The target is D-ribose pyranase, an enzyme that interconverts the pyranose and furanose forms of ribose. The site on it spans helices, strands and their connecting loops, and mixes acidic side chains with small nonpolar patches and exposed backbone.

Target sequence: MRTTGILHAQLALHIARLRHTDTFVVGDAGLPVPPGVPEVDLAVGFGIPRFAEVLDLILSEVAIEGAVRAVEAEGQDAGRWLAARFPDAEAVPHEELKSLTASARFIVRTGEASPYANVLLRAGVPF

The starting design is a minibinder of 93 residues: DENLRLKRFQPTLRPFRDPKRGRRIRRYQATFWDERTGRIAYFVYFNYELEEPFTRYLPEGEKHRISEEEFEEMIRRHGGRFAEEVLEELRRR

Modelled complex:
């Protein structure tokens, strides 16, 4: 069995398929998934798994060149978590963020219950 | 901290809305892992073009301004094989 990295088969598959400029989402328990966008549903329960835990695991394996977050996350725990990881992320209204997720290659569902714990990411290159 | 290790050093992101902005306004990210816990200890961002060029974040979001000298010490202490690359990039400004 693997000793490190992503153990979840579907998550690992979607991550491995990412190419330069592809986009994907890591989201909280409540983020809607647009029709036609694959969902990797990791939510076991509220707070399980946490948004930051899932995000950091993904970031350990993916080069990221762009990020978008909800402006409503400012002043919230999620806003602070996202600022630490993406201080230059674009902030847009949550409704705009939701419409942008329609073009994502996939959405990763966490059990996170903190409001606005969602980020749209663009894959970069490691070189 | 003897268990900290620099694991990633890379340019940060451009905003989605202006993907044509040059890399010269992008920050660089240095990510430090705590090898004992396997978790991120903190992120350090720098870009000399910014008014506050060096900032350290805890994973929970608390941030602190740090000096260039403090960052260089962190890189020398924890940078391992990346130390020369990071210090060279700091000089290329």
């Amino acid at each position: 069995m693997r000793t490190t990295g992503i153990l979840h088969a579907q998550l690992a598959l979607h991550i491995a398929r990412l190419r330069h400029t592809d986009t994907f989402v890591v989201g909280d328990a409540g983020l809607p998934v647009p029709p036609g966008v694959p969902e990797v549903d990791l939510a076991v329960g509220f707070g399980i798994p946490r948004f930051a835990e899932v995000l950091d695991l993904i970031l350990s394996e993916v080069a990221i060149e762009g990020a978008v977050r909800a402006v409503e996350a400012e002043g919230q725990d999620a806003g602070r978590w996202l600022a630490a990881r993406f201080p230059d992320a674009e902030a847009v209204p949550h409704e705009e963020l939701k419409s942008l997720t329609a073009s994502a290659r996939f959405i990763v569902r966490t059990g996170e219950a903190s409001p606005y714990a969602n980020v749209l990411l663009r894959a970069g290159v490691p070189f | 901290d003897e268990n900290l290790r620099l694991k990633r050093f890379q340019p940060t992101l451009r905003p989605f809305r202006d993907p044509k902005r040059g890399r010269r306004i992008r920050r660089y990210q240095a990510t430090f892992w705590d090898e004992r816990t396997g978790r991120i200890a903190y992120f350090v961002y720098f870009n000399y073009e910014l008014e506050e060029p060096f900032t350290r974040y805890l994973p929970e979001g608390e941030k602190h301004r740090i000096s260039e000298e403090e960052f260089e010490e962190m890189i020398r202490r924890h940078g391992g094989r990346f130390a020369e690359e990071v210090l060279e990039e700091l000089r290329r400004r």

All structures and effects on binding described here come from computational prediction, not from laboratory measurement.

At the start, the binder's first strand runs along target residues Leu59 to Glu65, and the following loop sets Phe16 against the target's strands. Binder Phe43, Tyr45 and Tyr57, on the third and fourth strands, gather around a helix end and loop at target Ala83 to Pro87. Each candidate edits the working design, meaning the best binder so far, and is compared with it.

In the presence of two edits, tyrosine 45 to aspartate and glutamate 60 to phenylalanine, predicted binding appears greatly diminished. Binder Tyr45 ordinarily rests against target Ala84 and Pro87 and hydrogen-bonds to the backbone of Ala84 and Arg85, while binder Glu60 only grazes the target. The candidate has no reliable modelled placement. Losing the tyrosine ring and hydroxyl is the likelier cause, though the edits are not separated.

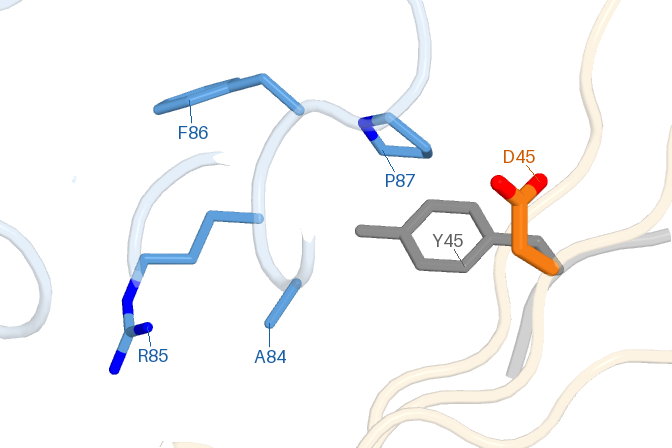
Tyrosine 45 to aspartate, overlaid on the earlier pose near target Ala84, Arg85 and Pro87, with the old side chain gray, the new one orange and target residues blue. Dashes in these pictures mark polar contacts in a single prediction; the text goes by what most predictions agree on, which may be fewer bonds.

According to the prediction, the candidate with phenylalanine 16 to tryptophan and tryptophan 33 to glutamine binds better than the working design. Binder Trp16 covers the same patch as Phe16 (target Thr23, Gly66, Ala67, Val68, Leu120 and Arg122) and adds packing against Glu90 and Leu121, while its backbone hydrogen bond moves from target Glu90 to Arg122. Binder position 33 lets go of target Ser60, and binder Arg14 gains a salt bridge to target Glu65. The larger ring plausibly fills the patch better, but neither edit is tested alone. Both are carried forward.

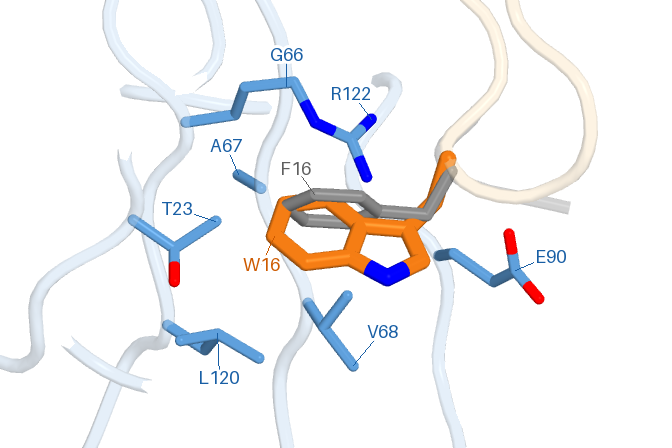
Phenylalanine 16 to tryptophan, with target Thr23, Val68, Glu90, Leu120 and Arg122.

Given threonine 31 to isoleucine and glutamate 60 to aspartate, binding is expected to improve. Binder position 31 has no stable target contact in either form, and position 60 still only brushes target Arg80 and Trp81. Elsewhere, binder Lys7 now leans on target Ser60, and binder Arg8 hydrogen-bonds to that serine's backbone. Isoleucine suits strands and may steady the fold, but contacts at the edited positions do not explain the gain. Both edits stay.

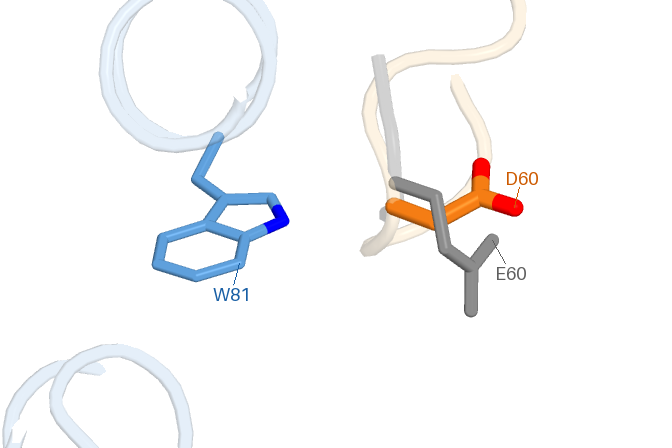
Glutamate 60 to aspartate, beside target Trp81.

Against the working design, the pairing of arginine 8 to isoleucine and arginine 23 to asparagine is predicted to lose heavily on binding. Binder Arg8 hydrogen-bonds to the backbone of target Leu59 and Ser60, whereas Ile8 hardly reaches them and has no side-chain donor. Binder Trp16 also loses its bond to target Arg122. Binder position 23 has no lasting contact before or after, so suspicion falls mainly on position 8. Neither edit is kept.

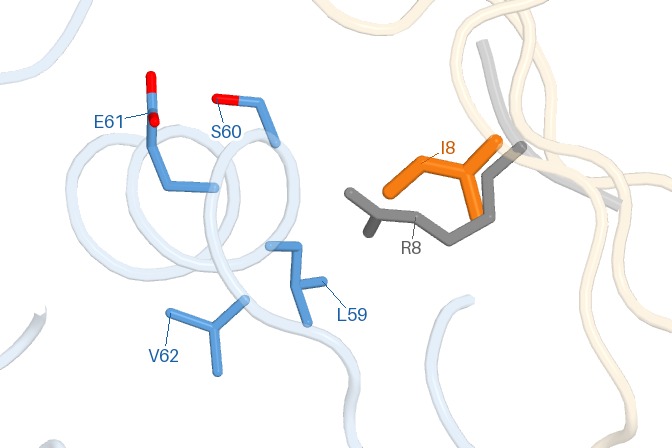
Arginine 8 to isoleucine, with target Leu59 through Val62.

Bearing threonine 12 to leucine and arginine 14 to alanine, the binder is predicted to bind more strongly. Position 12 trades a hydrogen bond to target Asp88 for packing against Glu65. The backbone-to-backbone bond with target Glu65 passes from binder position 14 to Leu13, which gives up packing against target Gly66, Ala67 and Asp88. Binder Gln10 gains a hydrogen bond to the backbone of target Ile64. The first strand seems to settle into a better alignment, and the two edits join the working design together.

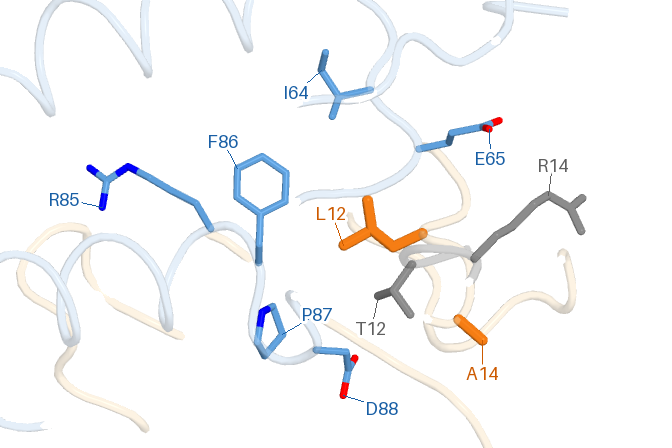
Threonine 12 to leucine and arginine 14 to alanine, with target Ile64, Glu65 and Arg85 through Asp88.

With aspartate 60 to alanine present, modelled binding appears diminished. Either residue only skims target Arg80 and Trp81, so the local contacts offer no explanation. Farther away, binder Gln10, Leu12 and Leu13 lose their newly formed contacts with target Ile64 and Glu65, which may outweigh a new bond from binder Arg8 to the backbone of target Val62. The binder keeps Asp60.

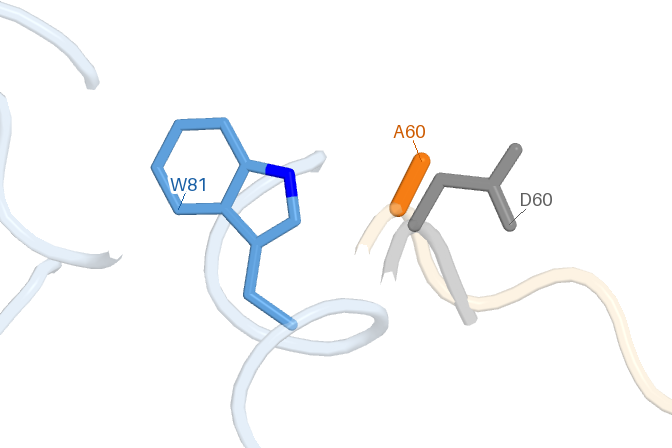
Aspartate 60 to alanine, beside target Trp81.

According to the prediction, the candidate with leucine 13 to alanine and phenylalanine 43 to asparagine binds far worse. In the working design, Leu13 lies against target Glu65 and pairs with its backbone, while binder Phe43 covers target Ala84 and Arg85. No dependable complex emerges after the edits. Removing nonpolar bulk from two parts of the interface probably costs too much, although the share of each is unknown. Both edits are dropped.

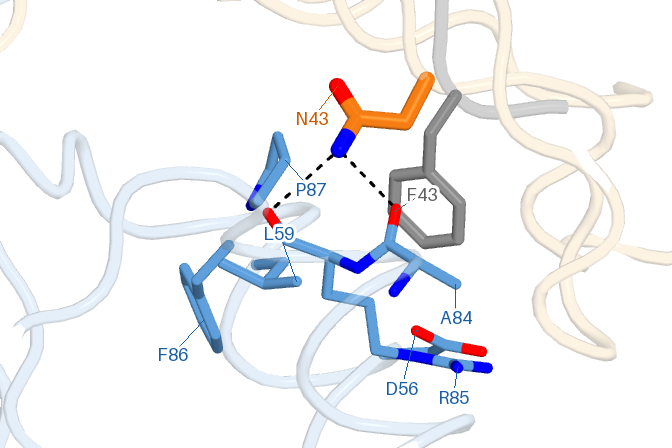
Phenylalanine 43 to asparagine, with target Asp56, Leu59, Ala84 and Arg85.

Given tyrosine 57 to tryptophan, weaker binding is expected. The new ring sits against target Ala83 and Ala84 as the old one does, so its extra size finds no new partner. Meanwhile binder Gln10 and Leu13 lose their hydrogen bonds to target Ile64 and Glu65, and binder Leu12 loses its packing. The bulkier ring may nudge the binder out of alignment, and Tyr57 is retained.

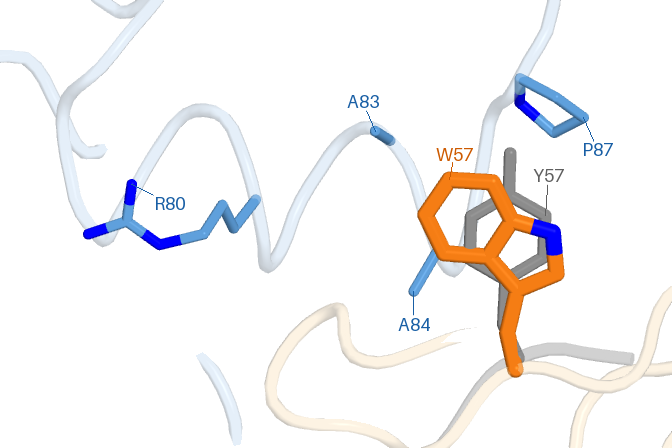
Tyrosine 57 to tryptophan, with target Arg80, Ala83, Ala84 and Pro87.

Against the working design, proline 15 to lysine likely wins on predicted binding. Binder Pro15 touches target Glu90, whereas Lys15 has no persistent partner, and the contact gained lies elsewhere, between binder Tyr57 and target Pro87. Releasing proline's backbone constraint or adding positive charge near an acidic surface could help, but the contacts establish neither. Lys15 is carried forward.

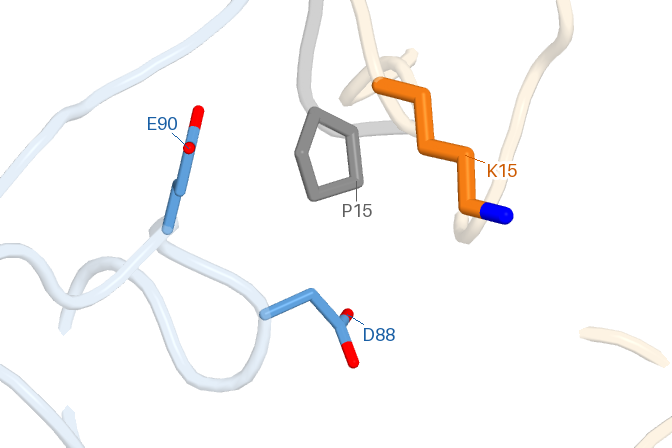
Proline 15 to lysine, near target Asp88 and Glu90.

Bearing proline 19 to lysine, the binder is computed to bind with about the same strength. This loop position makes no sustained target contact with either side chain. Binder Trp16 loses its packing against target Thr23 and its backbone bond to Arg122, with little apparent net effect. Exchanging a loop proline for lysine thus seems to bring no general benefit, and the working design stands.

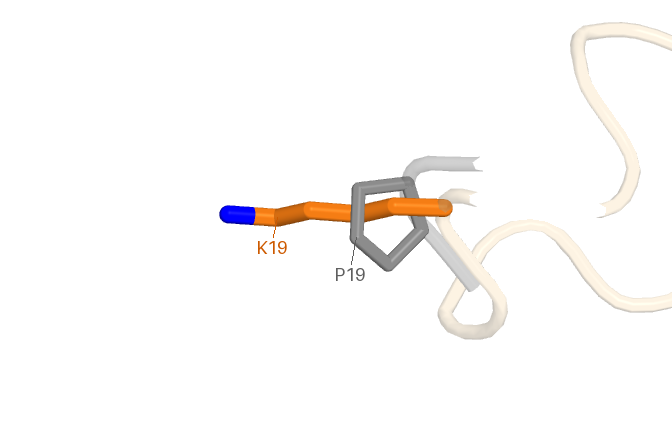
Proline 19 to lysine, with no target residue near enough to draw.

In the presence of glutamine 29 to glutamate, predicted binding falls sharply. Binder Gln29, on the second strand, hydrogen-bonds to the backbone of target Arg85, and the candidate cannot be placed with confidence. Glutamate has nearly the same shape, but it lacks the amide donor that a backbone carbonyl needs and brings negative charge to an acidic site. Either difference could explain the loss, and the edit is discarded.

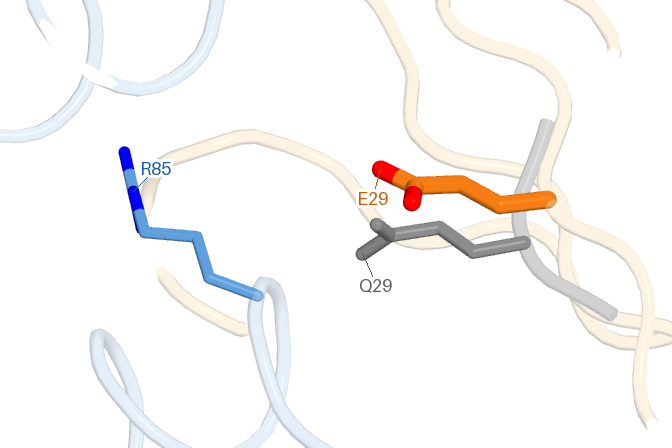
Glutamine 29 to glutamate, beside target Arg85.

The prediction has the candidate with leucine 12 to glutamate and glutamine 29 to aspartate binding far worse than the working design. Its position on the target is uncertain, so only the old contacts offer clues. One new carboxylate replaces the leucine that lies against target Glu65, inviting repulsion, and the other removes the amide bonded to the backbone of target Arg85. Both may contribute, and neither is adopted.

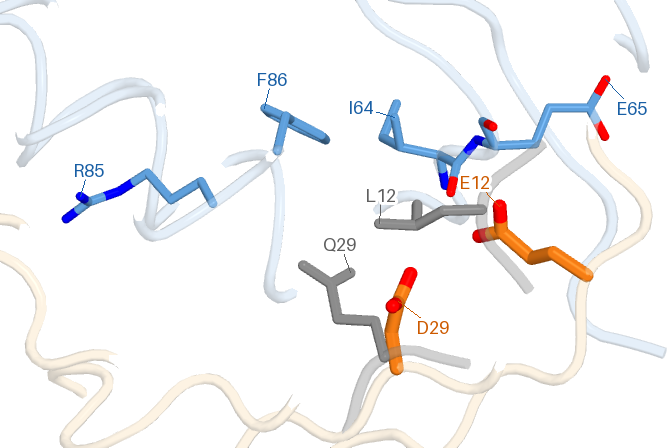
Leucine 12 to glutamate and glutamine 29 to aspartate, overlaid on the earlier pose with target Ile64, Glu65, Arg85 and Phe86.

Given arginine 23 to aspartate and glutamine 29 to phenylalanine, expected binding is much reduced. In the current working design, Arg23 forms a salt bridge with target Glu65, which aspartate would tend to repel. Phenylalanine at binder position 29 is uncharged but, like the two acids, cannot donate a side-chain hydrogen bond. No trustworthy pose is available to check either explanation, and the candidate is set aside.

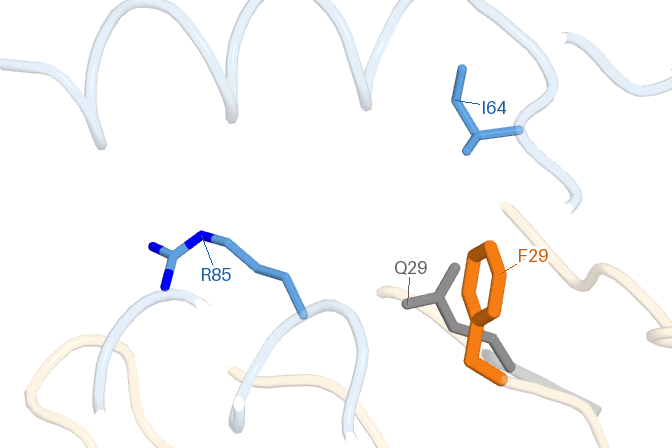
Glutamine 29 to phenylalanine, overlaid on the earlier pose with target Ile64 and Arg85.

Against the working design, lysine 7 to leucine together with proline 59 to tyrosine loses by a wide margin in computed binding. Binder Leu7 still meets target Ser60, and binder Tyr59 keeps the backbone bond to target Arg85 while reaching Ala52. Binder Phe43 gains packing against target Leu59, but binder Trp16 loses its bond to target Arg122. These modest shifts do not account for so large a drop, which might instead reflect lost charge or loop stiffness. Both edits are left behind.

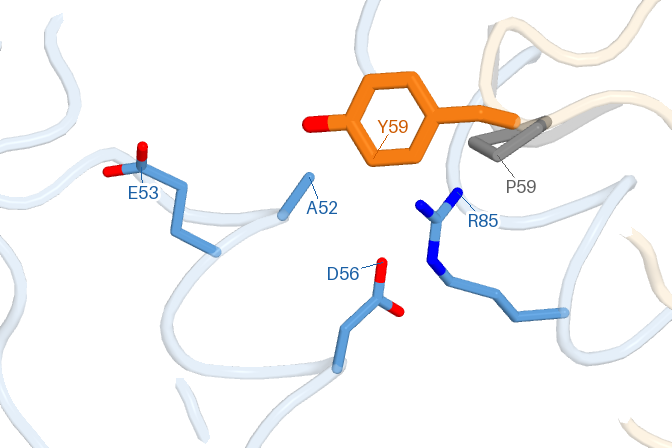
Proline 59 to tyrosine, with target Ala52, Glu53, Asp56 and Arg85.

Bearing arginine 39 to tyrosine and phenylalanine 43 to leucine, the binder is predicted to bind less strongly. Leu43 preserves the packing against target Ala84 and Arg85, but binder Tyr39 offers nothing in place of the arginine's salt bridge to target Glu53. The bridge from binder Arg23 to target Glu65 disappears too. Lost charge pairing is a reasonable explanation, though the smaller leucine may also matter. The working design is unchanged.

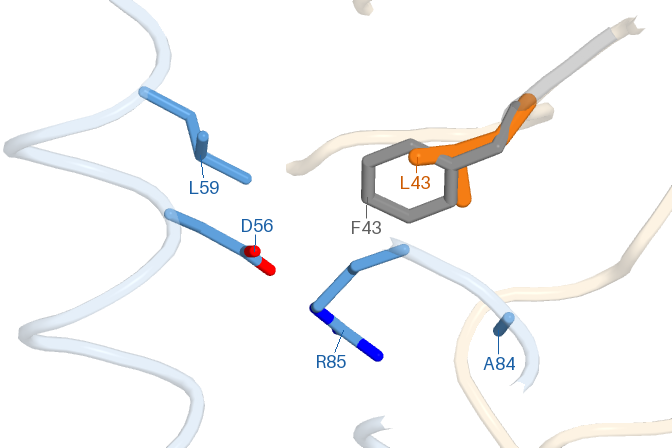
Phenylalanine 43 to leucine, with target Asp56, Leu59, Ala84 and Arg85.

In the presence of leucine 12 to histidine and arginine 26 to histidine, modelled binding appears much weaker. Binder position 12 leaves target Glu65 and only grazes Arg85 and Phe86, while binder position 26 gives up its packing and salt bridge with target Asp88. The hydrogen bonds from binder Gln10 and Leu13 to target Ile64 and Glu65 also go. Histidine, polar and mostly neutral, seems a poor substitute for either a nonpolar side chain or a charged one, and the pair is not kept.

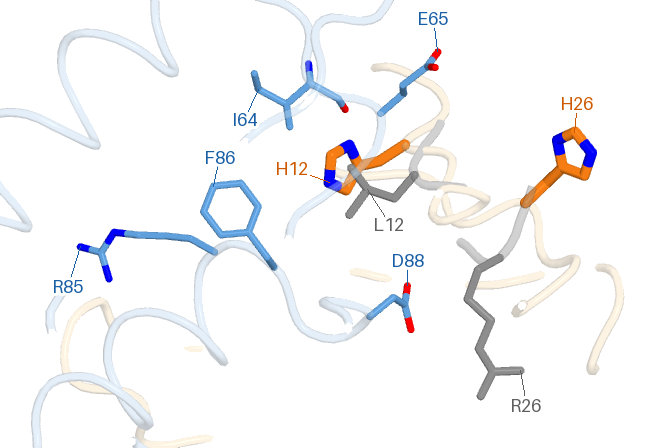
Leucine 12 to histidine and arginine 26 to histidine, with target Ile64, Glu65, Arg85, Phe86 and Asp88.

According to the prediction, the candidate with tyrosine 45 to isoleucine and tyrosine 57 to leucine binds far worse. Binder Ile45 retains only target Pro87, losing the hydrogen bonds to the backbone of Ala84 and Arg85, and binder Leu57 retains only target Ala84. Binder Phe43 shifts from target Ala84 to Leu59, and binder Arg8 gains a bond to the backbone of target Val62. Nonpolar character alone apparently cannot replace the broad rings and the hydroxyl of Tyr45, so both tyrosines remain.

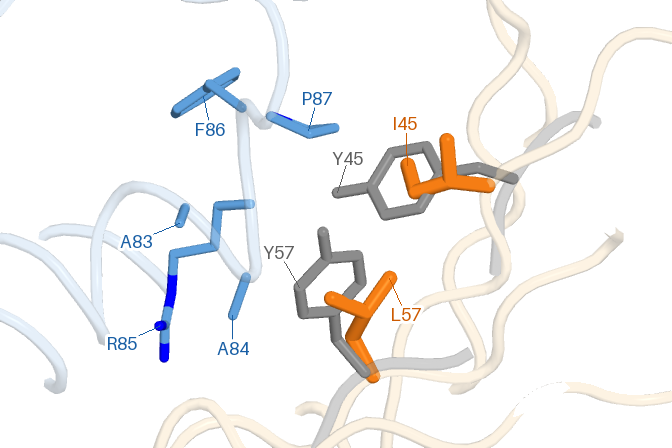
Tyrosine 45 to isoleucine and tyrosine 57 to leucine, with target Ala83 through Pro87.

Given phenylalanine 43 to valine and tyrosine 57 to asparagine, binding is expected to be greatly diminished. The two original rings together cover target Ala83, Ala84, Arg85 and Pro87, and without them no convincing bound arrangement is found. A short branched side chain and a small polar one probably cover too little of this helix end. Neither edit is carried forward.

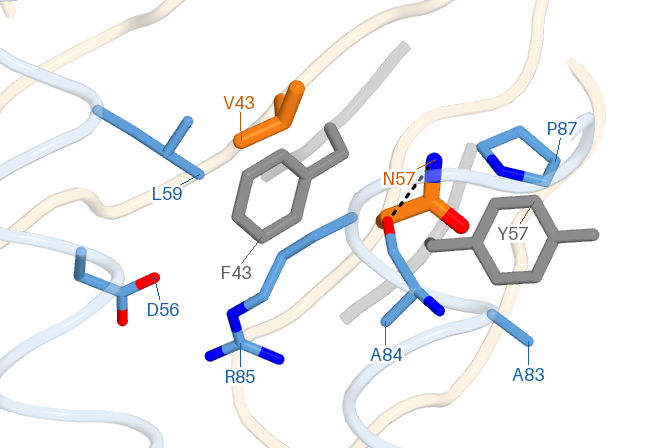
Phenylalanine 43 to valine and tyrosine 57 to asparagine, with target Leu59, Ala83, Ala84, Arg85 and Pro87.

Against the working design, proline 11 to tyrosine with tyrosine 57 to lysine is predicted to lose badly on binding. Binder Pro11 makes only glancing contact with target Ile64 and Glu65, whereas binder Tyr57 lies on target Ala83, Ala84 and Pro87. The candidate's placement is unresolved. A flexible, charged lysine would suit that nonpolar patch poorly, though replacing the proline could also reshape the first strand. The candidate is dropped.

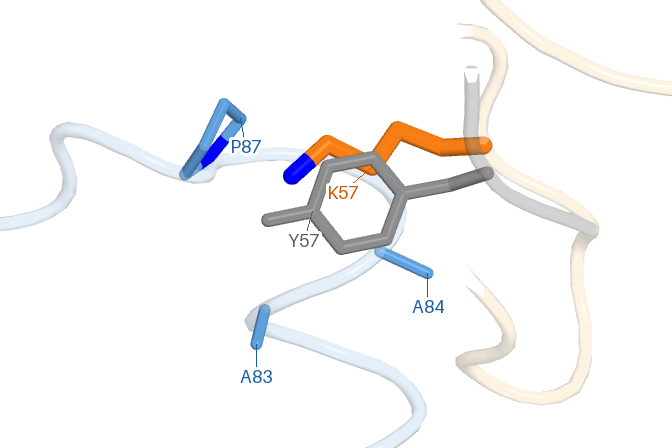
Tyrosine 57 to lysine, with target Ala83, Ala84 and Pro87.

The best design overall is the one reached with proline 15 to lysine. It differs from the start by carrying Leu12, Ala14, Lys15, Trp16, Ile31, Gln33 and Asp60. It is predicted to bind far better than the starting design, and its interface is modelled with confidence.

Final sequence: DENLRLKRFQPLLAKWRDPKRGRRIRRYQAIFQDERTGRIAYFVYFNYELEEPFTRYLPDGEKHRISEEEFEEMIRRHGGRFAEEVLEELRRR

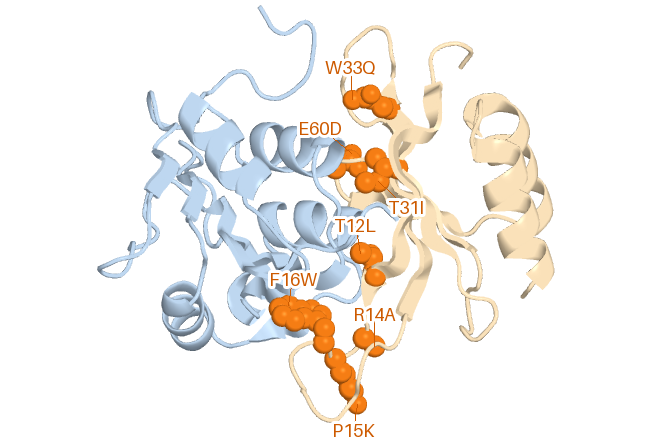
The whole final complex, with the target pale blue, the binder pale orange and side chains that differ from the start as orange spheres.

The predictions favor a binder that covers target Ala83 to Pro87 with aromatic rings, supplied here by Phe43, Tyr45 and Tyr57, and that hydrogen-bonds to the exposed backbone there through Tyr45 and Gln29. Along target Leu59 to Glu65, they favor donors at binder Arg8 and Gln10, nonpolar packing from Leu12 and backbone pairing from Leu13. A large aromatic at binder position 16 appears to suit the patch around target Val68 and Leu120. Around these contacts, the preferred design uses Arg17, Arg23, Arg26, Arg27 and Arg39 to meet the target's acidic residues.

The predictions disfavor glutamate at binder position 29, tryptophan at 57 and alanine at 60, each tested alone. Paired edits suggest, with less certainty about any one position, also avoiding smaller replacements for the interface rings, the loss of arginines that bond to the target, and new negative charge facing its acidic side chains or backbone carbonyls.